# Reading a SEN34 minibinder, mutation by mutation

The target is the tRNA-splicing endonuclease subunit SEN34 from Kickxellaceae.

Target sequence: MEPLRLECRNGLAMAFDPDTVLRLRRDFRIVGALEGSHPANPMQNNYFGLPLVLLPEEAALLADTPGTTTLDRAQLSWPRTEHDHLRFNLYKDLHSRGYYITRAIKFGGDYLLYPGEPMRYHSHYIVSLLGHEQPLAPRELISLGRLATTVKKTRLLCSWDPSARAFAYVCLNWSEIG

Starting minibinder: GEPKVTKDSLLVEMDGRRYLIEASVLPGDPSVEEARAIARRLLAILARRVAAQPGNYEIIVPDDN

Computed backbone of the complex, before any changes:
Amino acid sequence: MEPLRLECRNGLAMAFDPDTVLRLRRDFRIVGALEGSHPANPMQNNYFGLPLVLLPEEAALLADTPGTTTLDRAQLSWPRTEHDHLRFNLYKDLHSRGYYITRAIKFGGDYLLYPGEPMRYHSHYIVSLLGHEQPLAPRELISLGRLATTVKKTRLLCSWDPSARAFAYVCLNWSEIG
Amino acid sequence: GEPKVTKDSLLVEMDGRRYLIEASVLPGDPSVEEARAIARRLLAILARRVAAQPGNYEIIVPDDN
Repeated sequence: MEPLRLECRNGLAMAFDPDTVLRLRRDFRIVGALEGSHPANPMQNNYFGLPLVLLPEEAALLADTPGTTTLDRAQLSWPRTEHDHLRFNLYKDLHSRGYYITRAIKFGGDYLLYPGEPMRYHSHYIVSLLGHEQPLAPRELISLGRLATTVKKTRLLCSWDPSARAFAYVCLNWSEIG
Repeated sequence: GEPKVTKDSLLVEMDGRRYLIEASVLPGDPSVEEARAIARRLLAILARRVAAQPGNYEIIVPDDN
């Protein structure tokens, strides 16, 4: 199997080859964050613009697997901070479970999880990573739940459990009982 | 299909309303029992962190039975 042809430009991993993009989606469940644009398709949530810009997590995942890509791990500056490493470990855990994963900026979260190809499935979960220093006021929890319900998704809260050396996951389900 | 959610929960009552936080077991867990135990620890952490905040609320911890 030929390595995935990826280039690092301005600190961003990119795919310029349409066949590489197809392999990323089909074989690795990596959809990237498209930088180029393609004329809108009102029936599809699909991006065909090139180059495909990979998320830092996606690039790091591929570079950590020898012989998988033309990227050299040394070209990547991410993950750098303790928080970056925590996010990368979360991404790897979720990816290993078979999800397609995208950024969840528009939903106030870290990731969206899709049970299959995003062209065919809507995302179900908005993942929010609980940081060590993140405030946990009851009103903030309520707001996270309401925002997810408004867009018909479930907020999945997650945190690293050091004793188990694993991520813990909880669903924030909204129930208003009068 | 969607991930299955098992019933281990933390109930928060605030402003006359109730909000449910439930343990989740995602596809690919090697042990459902271990995943539940880990999720229950997170629920306990959330209960403690929420309880440390000012405000009028009640936290109802699920029965271990």

All structures and outcomes here are computed predictions, not laboratory measurements.

## E2M and M14D

The starting binder is our first incumbent. Its loop residue E2 has no steady target contact, while M14, on the first strand, rests against target P138, R139 and I142. Does E2M with M14D make a better binder?

Result: No, it is predicted to be far poorer, with no reliable bound pose. A short, charged aspartate may cover this partly hydrophobic patch badly, though E2M could contribute.

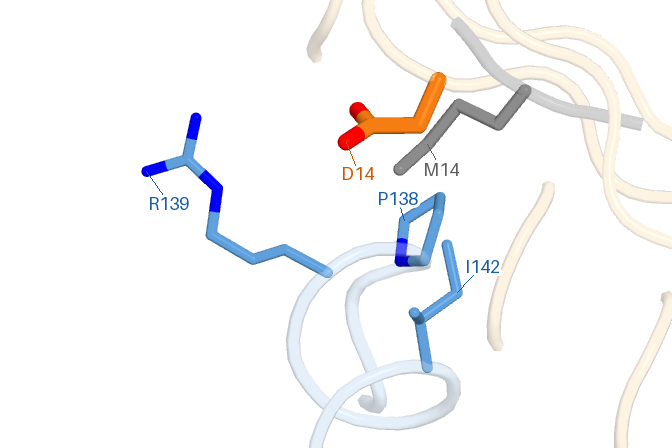
M14D beside target P138, R139 and I142, with the old side chain gray, the new one orange and target residues blue. Each close-up shows one of several predicted models, with close polar atoms joined by dashes; the text follows the consensus of the predictions, so the two can differ.

## L46K and V50A

On the binder's helix, L46 grazes target L130, L136, L157 and V170, and V50 meets target P138. Do L46K and V50A loosen the hold?

Result: Yes, the predicted hold is much weaker. K46 hydrogen-bonds to the target's Q134 backbone, but the pose shifts and the binder's second strand loses backbone bonds to target C171 and N173. Added charge and reduced bulk probably suit this greasy surface poorly.

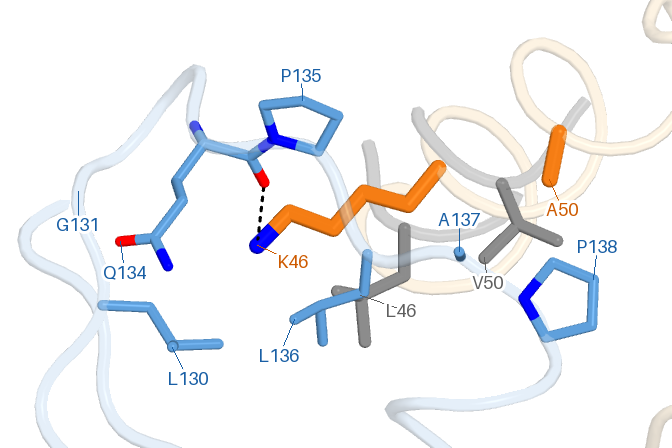
L46K and V50A near target L130, Q134, L136 and P138.

## L26V

Binder loop residue L26 nestles against target R97, L156 and Y169. Does L26V improve recognition?

Result: No, predicted recognition worsens sharply, and no dependable pose emerges. Valine is also hydrophobic, so leucine's reach and shape seem to matter.

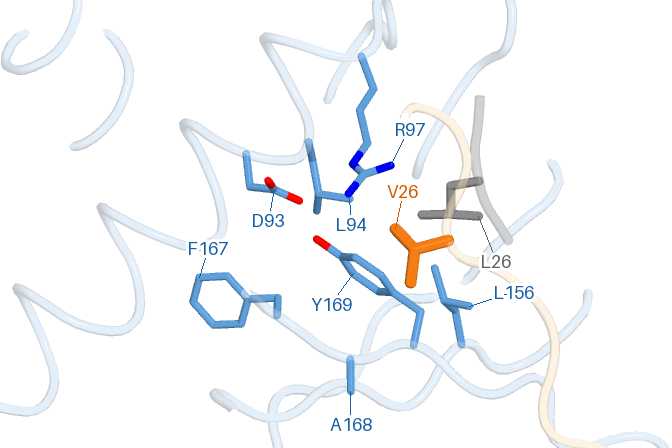
L26V, laid onto the incumbent's pose, near target R97, L156 and Y169.

## L20F

L20, on the binder's second strand, pairs backbone to backbone with target N173. Is L20F a gain or a loss?

Result: Seemingly neither; the prediction is a wash, so the incumbent stays. F20 keeps the hydrogen bond, which presumably depends little on the side chain.

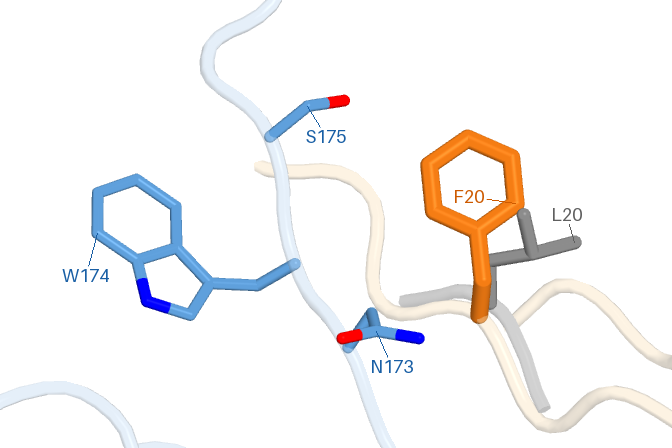
L20F beside target N173, W174 and S175.

## M14W and G28D

Binder M14 covers target P138, R139 and I142, while loop residue G28 only brushes target R97. Are M14W and G28D likely to harm binding?

Result: Yes, they are predicted to be harmful. Both positions keep their partners, but binder P27 loses its backbone hydrogen bond to target R97. Replacing a flexible glycine may strain the loop, or tryptophan may fit awkwardly.

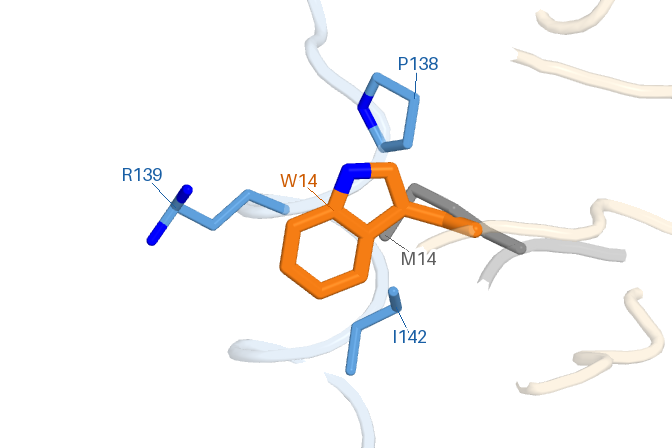
M14W against target P138, R139 and I142.

## R17E and S24Q

On the binder's second strand, R17 forms a salt bridge with target E176 but sits near the target's positive R146. Binder loop residue S24 touches target Y169 and V170. Do R17E and S24Q make a better binder?

Result: Yes, this candidate is predicted to bind better and becomes the incumbent. E17 forms a salt bridge with target R146, Q24 reaches target L156, and binder Y19 gains contacts. Relieved repulsion and extra packing are both plausible causes.

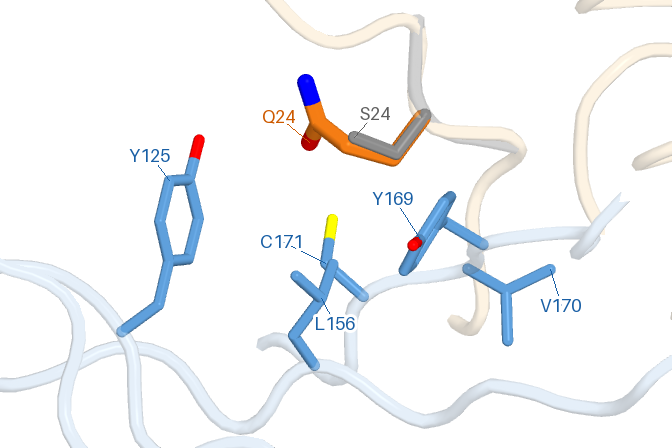
S24Q among target L156, Y169 and V170.

## M14L

Back on the binder's first strand, M14 lies against target P138, R139 and I142. Does M14L reduce the hold?

Result: No, the modelled hold is about the same, and methionine stays. L14 retains target R139 and I142, suggesting that a similarly sized hydrophobic residue suffices.

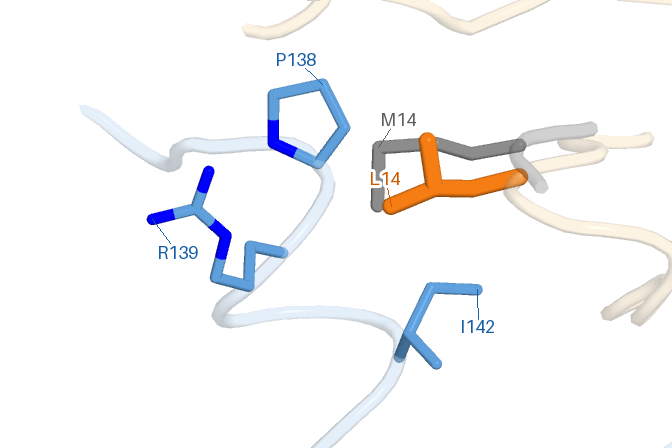
M14L beside target P138, R139 and I142.

## P27W and V50L

Binder loop residue P27 touches target Y99 and hydrogen-bonds through its backbone to target R97. On the helix, V50 meets target L136 and P138. Do P27W and V50L improve recognition?

Result: No, computed recognition is far worse. Both larger residues find new partners, including target L94 for W27, but the pose shifts and binder E17 loses its salt bridge. The extra bulk may push the binder out of position.

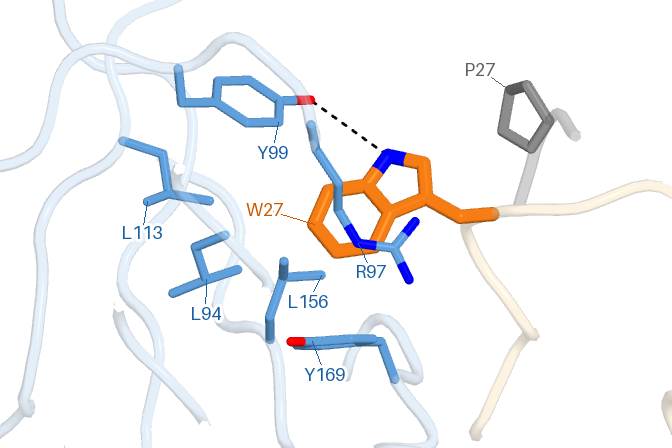
P27W near target L94, R97 and Y99, with the old binder laid onto the new pose.

## E17I and E22R

On the binder's second strand, E17 pairs with target R146, while E22 hydrogen-bonds to target N173 and the C171 backbone. Are E17I and E22R a gain or a loss?

Result: Apparently neither, as predicted binding holds level; the incumbent stays. R22 keeps those hydrogen bonds and leans on target C171, while I17 scarcely reaches target R146. The salt bridge may be dispensable, unless R22 compensates.

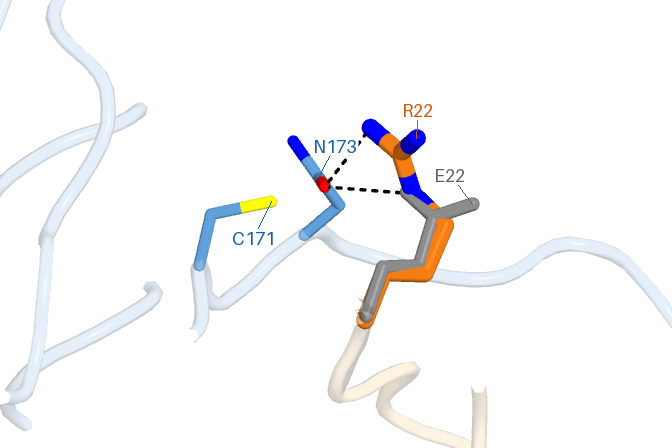
E22R beside target C171 and N173.

## Y19N and P27R

Y19, on the binder's second strand, contacts target I142, G145, R146, N173 and W174. Binder loop residue P27 meets target R97 and Y99. Are Y19N and P27R likely to hurt?

Result: Yes, predicted binding suffers badly, leaving no trustworthy pose. Polar asparagine may sacrifice hydrophobic packing, and losing proline may loosen the loop.

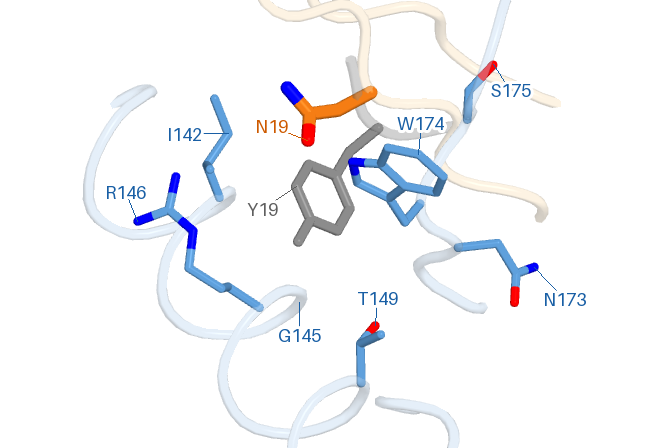
Y19N, laid onto the incumbent's pose, near target I142, R146 and W174.

## R41H and Q53F

Binder helix residue R41 forms a salt bridge with target D161, and loop residue Q53 touches target A137 and P138. Do R41H and Q53F make a better binder?

Result: No, the candidate is predicted to be on par and is not kept. H41 hydrogen-bonds to target D161, and F53 extends onto target P135 and L136. Added packing might offset the lost charge pair, or neither may matter much.

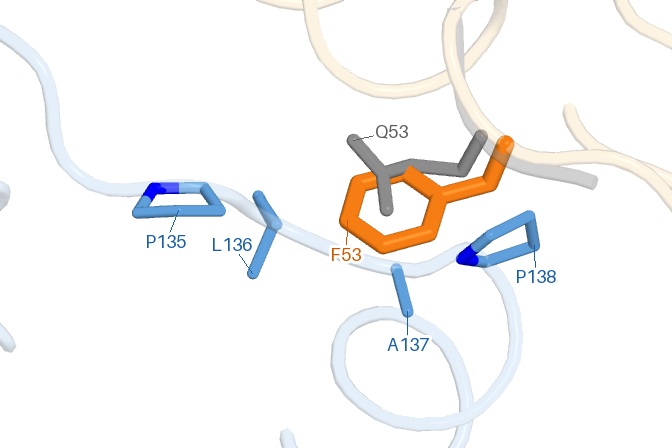
Q53F along target P135, L136, A137 and P138.

## Y19V

The binder's strand residue Y19 spreads from target I142 to W174 and hydrogen-bonds to the target's R146 backbone. Does Y19V weaken the hold?

Result: No, the predicted hold becomes firmer, giving a new incumbent. V19 settles against target L141, I142 and L172, and binder G16 gains a backbone bond with target I177. Compact, strand-favoring valine probably fits this hydrophobic patch and lets the pairing extend.

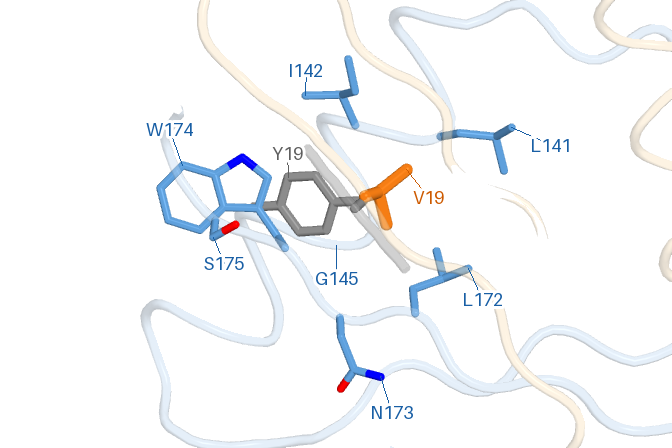
Y19V among target L141, I142 and L172.

## M14E and Q24S

Binder strand residue M14 now touches target P138 and R139, while loop residue Q24 contacts target L156, Y169 and V170. Do M14E and Q24S improve recognition?

Result: No, predicted recognition is essentially unchanged, and the incumbent stays. E14 forms a salt bridge with target R139, while S24 loses target L156 but keeps its backbone bond to target Y169. These effects may cancel.

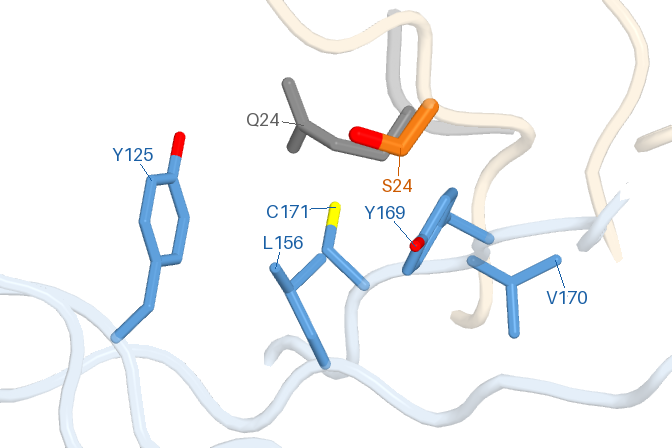
Q24S near target L156, Y169 and V170.

## L10F and D29S

L10, on the binder's first strand, has no lasting target contact. Loop residue D29 forms a salt bridge with target R97. Are L10F and D29S a gain or a loss?

Result: Seemingly a gain in predicted binding, and both mutations carry forward. S29 and the binder's L26 backbone hydrogen-bond to target R97, while F10 still lacks a steady target partner. The contacts do not clearly explain the improvement.

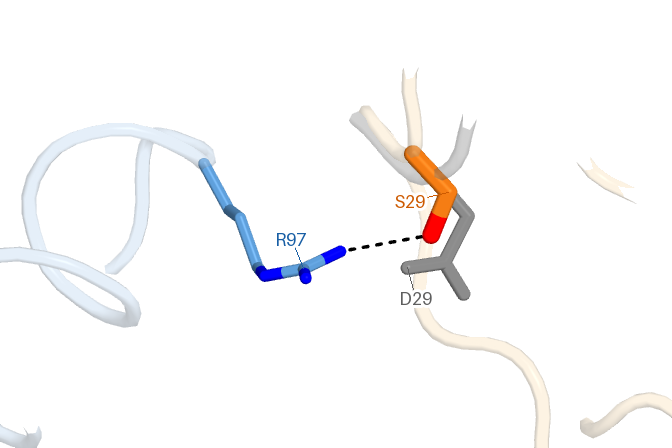
D29S beside target R97.

## I21V

I21, on the binder's second strand, sits against target V170 and L172. Is I21V likely to be harmful?

Result: No, it is predicted to be neutral, and isoleucine stays. V21 keeps those partners and adds target L141, so either branched hydrophobic residue seems adequate.

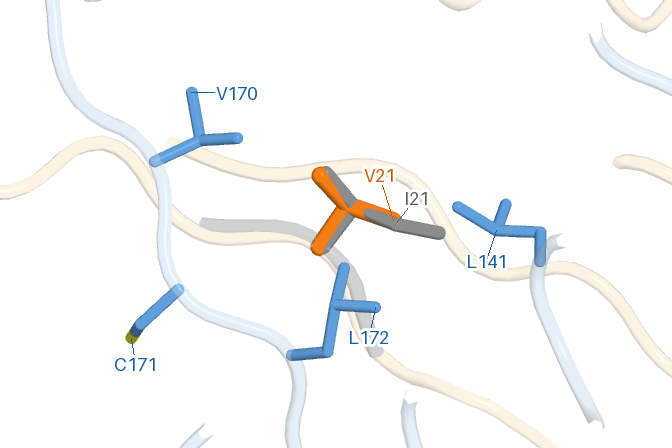
I21V among target L141, V170 and L172.

## E22W and L43Y

Binder strand residue E22 hydrogen-bonds to target C171 and N173, and helix residue L43 rests on target V170. Do E22W and L43Y make a better binder?

Result: No, the candidate is predicted to be poorer. W22 keeps the backbone pairing but loses the bond to target N173, and Y43 only skims target V170. Either loss could be responsible.

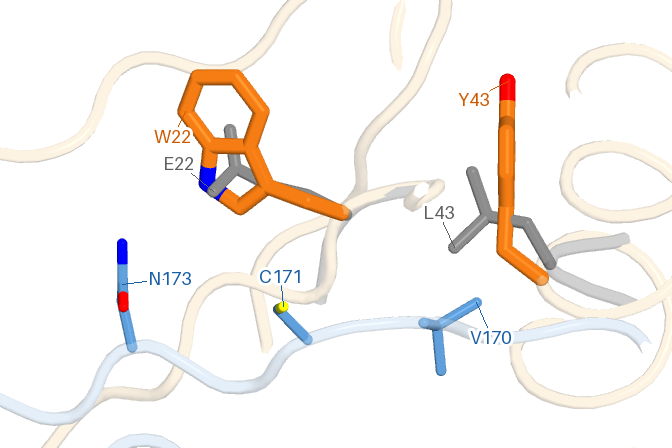
E22W and L43Y near target V170, C171 and N173.

## E13Q and I38T

E13, on the binder's first strand, touches target I177, and helix residue I38 meets target D161, A164 and A168. Do E13Q and I38T reduce the hold?

Result: No, the expected hold is about the same, and neither mutation is kept. Both replacements retain their partners, probably because they resemble the originals in shape.

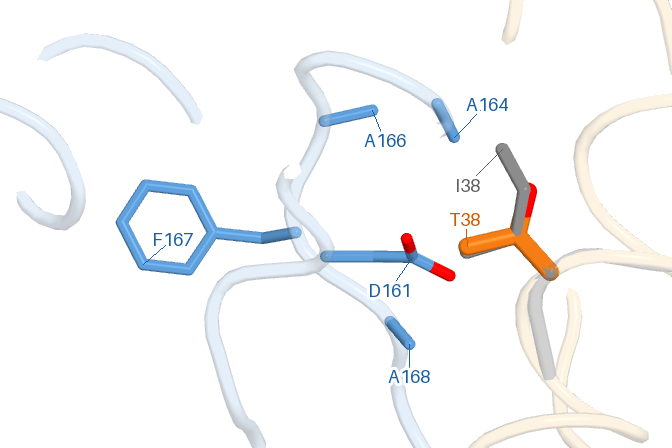
I38T beside target D161, A164 and A168.

## The best design

The overall best carries L10F, R17E, Y19V, S24Q and D29S, and is predicted to bind far better than the start, with a confidently modelled interface.

Final sequence: GEPKVTKDSFLVEMDGERVLIEAQVLPGSPSVEEARAIARRLLAILARRVAAQPGNYEIIVPDDN

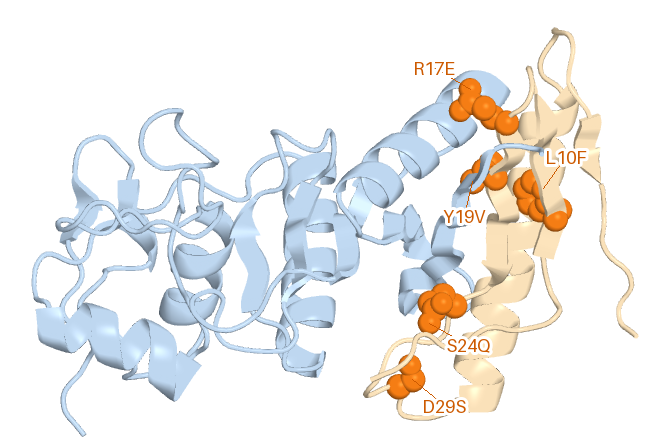
The final complex, with the target pale blue, the binder pale orange and side chains that differ from the start as orange spheres.

## What SEN34 wants from a binder

The predictions favor backbone pairing between binder positions 16 to 24 and the target stretch from Y169 to I177. Along it, they prefer valine to tyrosine at 19 and accept isoleucine or valine at 21, both facing hydrophobic target residues around L172. Position 20 tolerates a ring, while 22 seems suited to a polar side chain that reaches target N173.

In the binder's loop, leucine at 26 is strongly favored over valine, with nearby hydrogen bonds to target R97. The best design's helix presents hydrophobic L42, L43, L46 and V50, and methionine or leucine serves at 14. Avoiding positive charge at 17, near target R146, looks useful, though that evidence comes from paired mutations.

Other paired mutations caution against aspartate at 14, asparagine at 19, lysine at 46 and bulky replacements for binder P27. Above all, the predictions favor side chains that preserve the strand pairing over those that add contacts but shift the pose.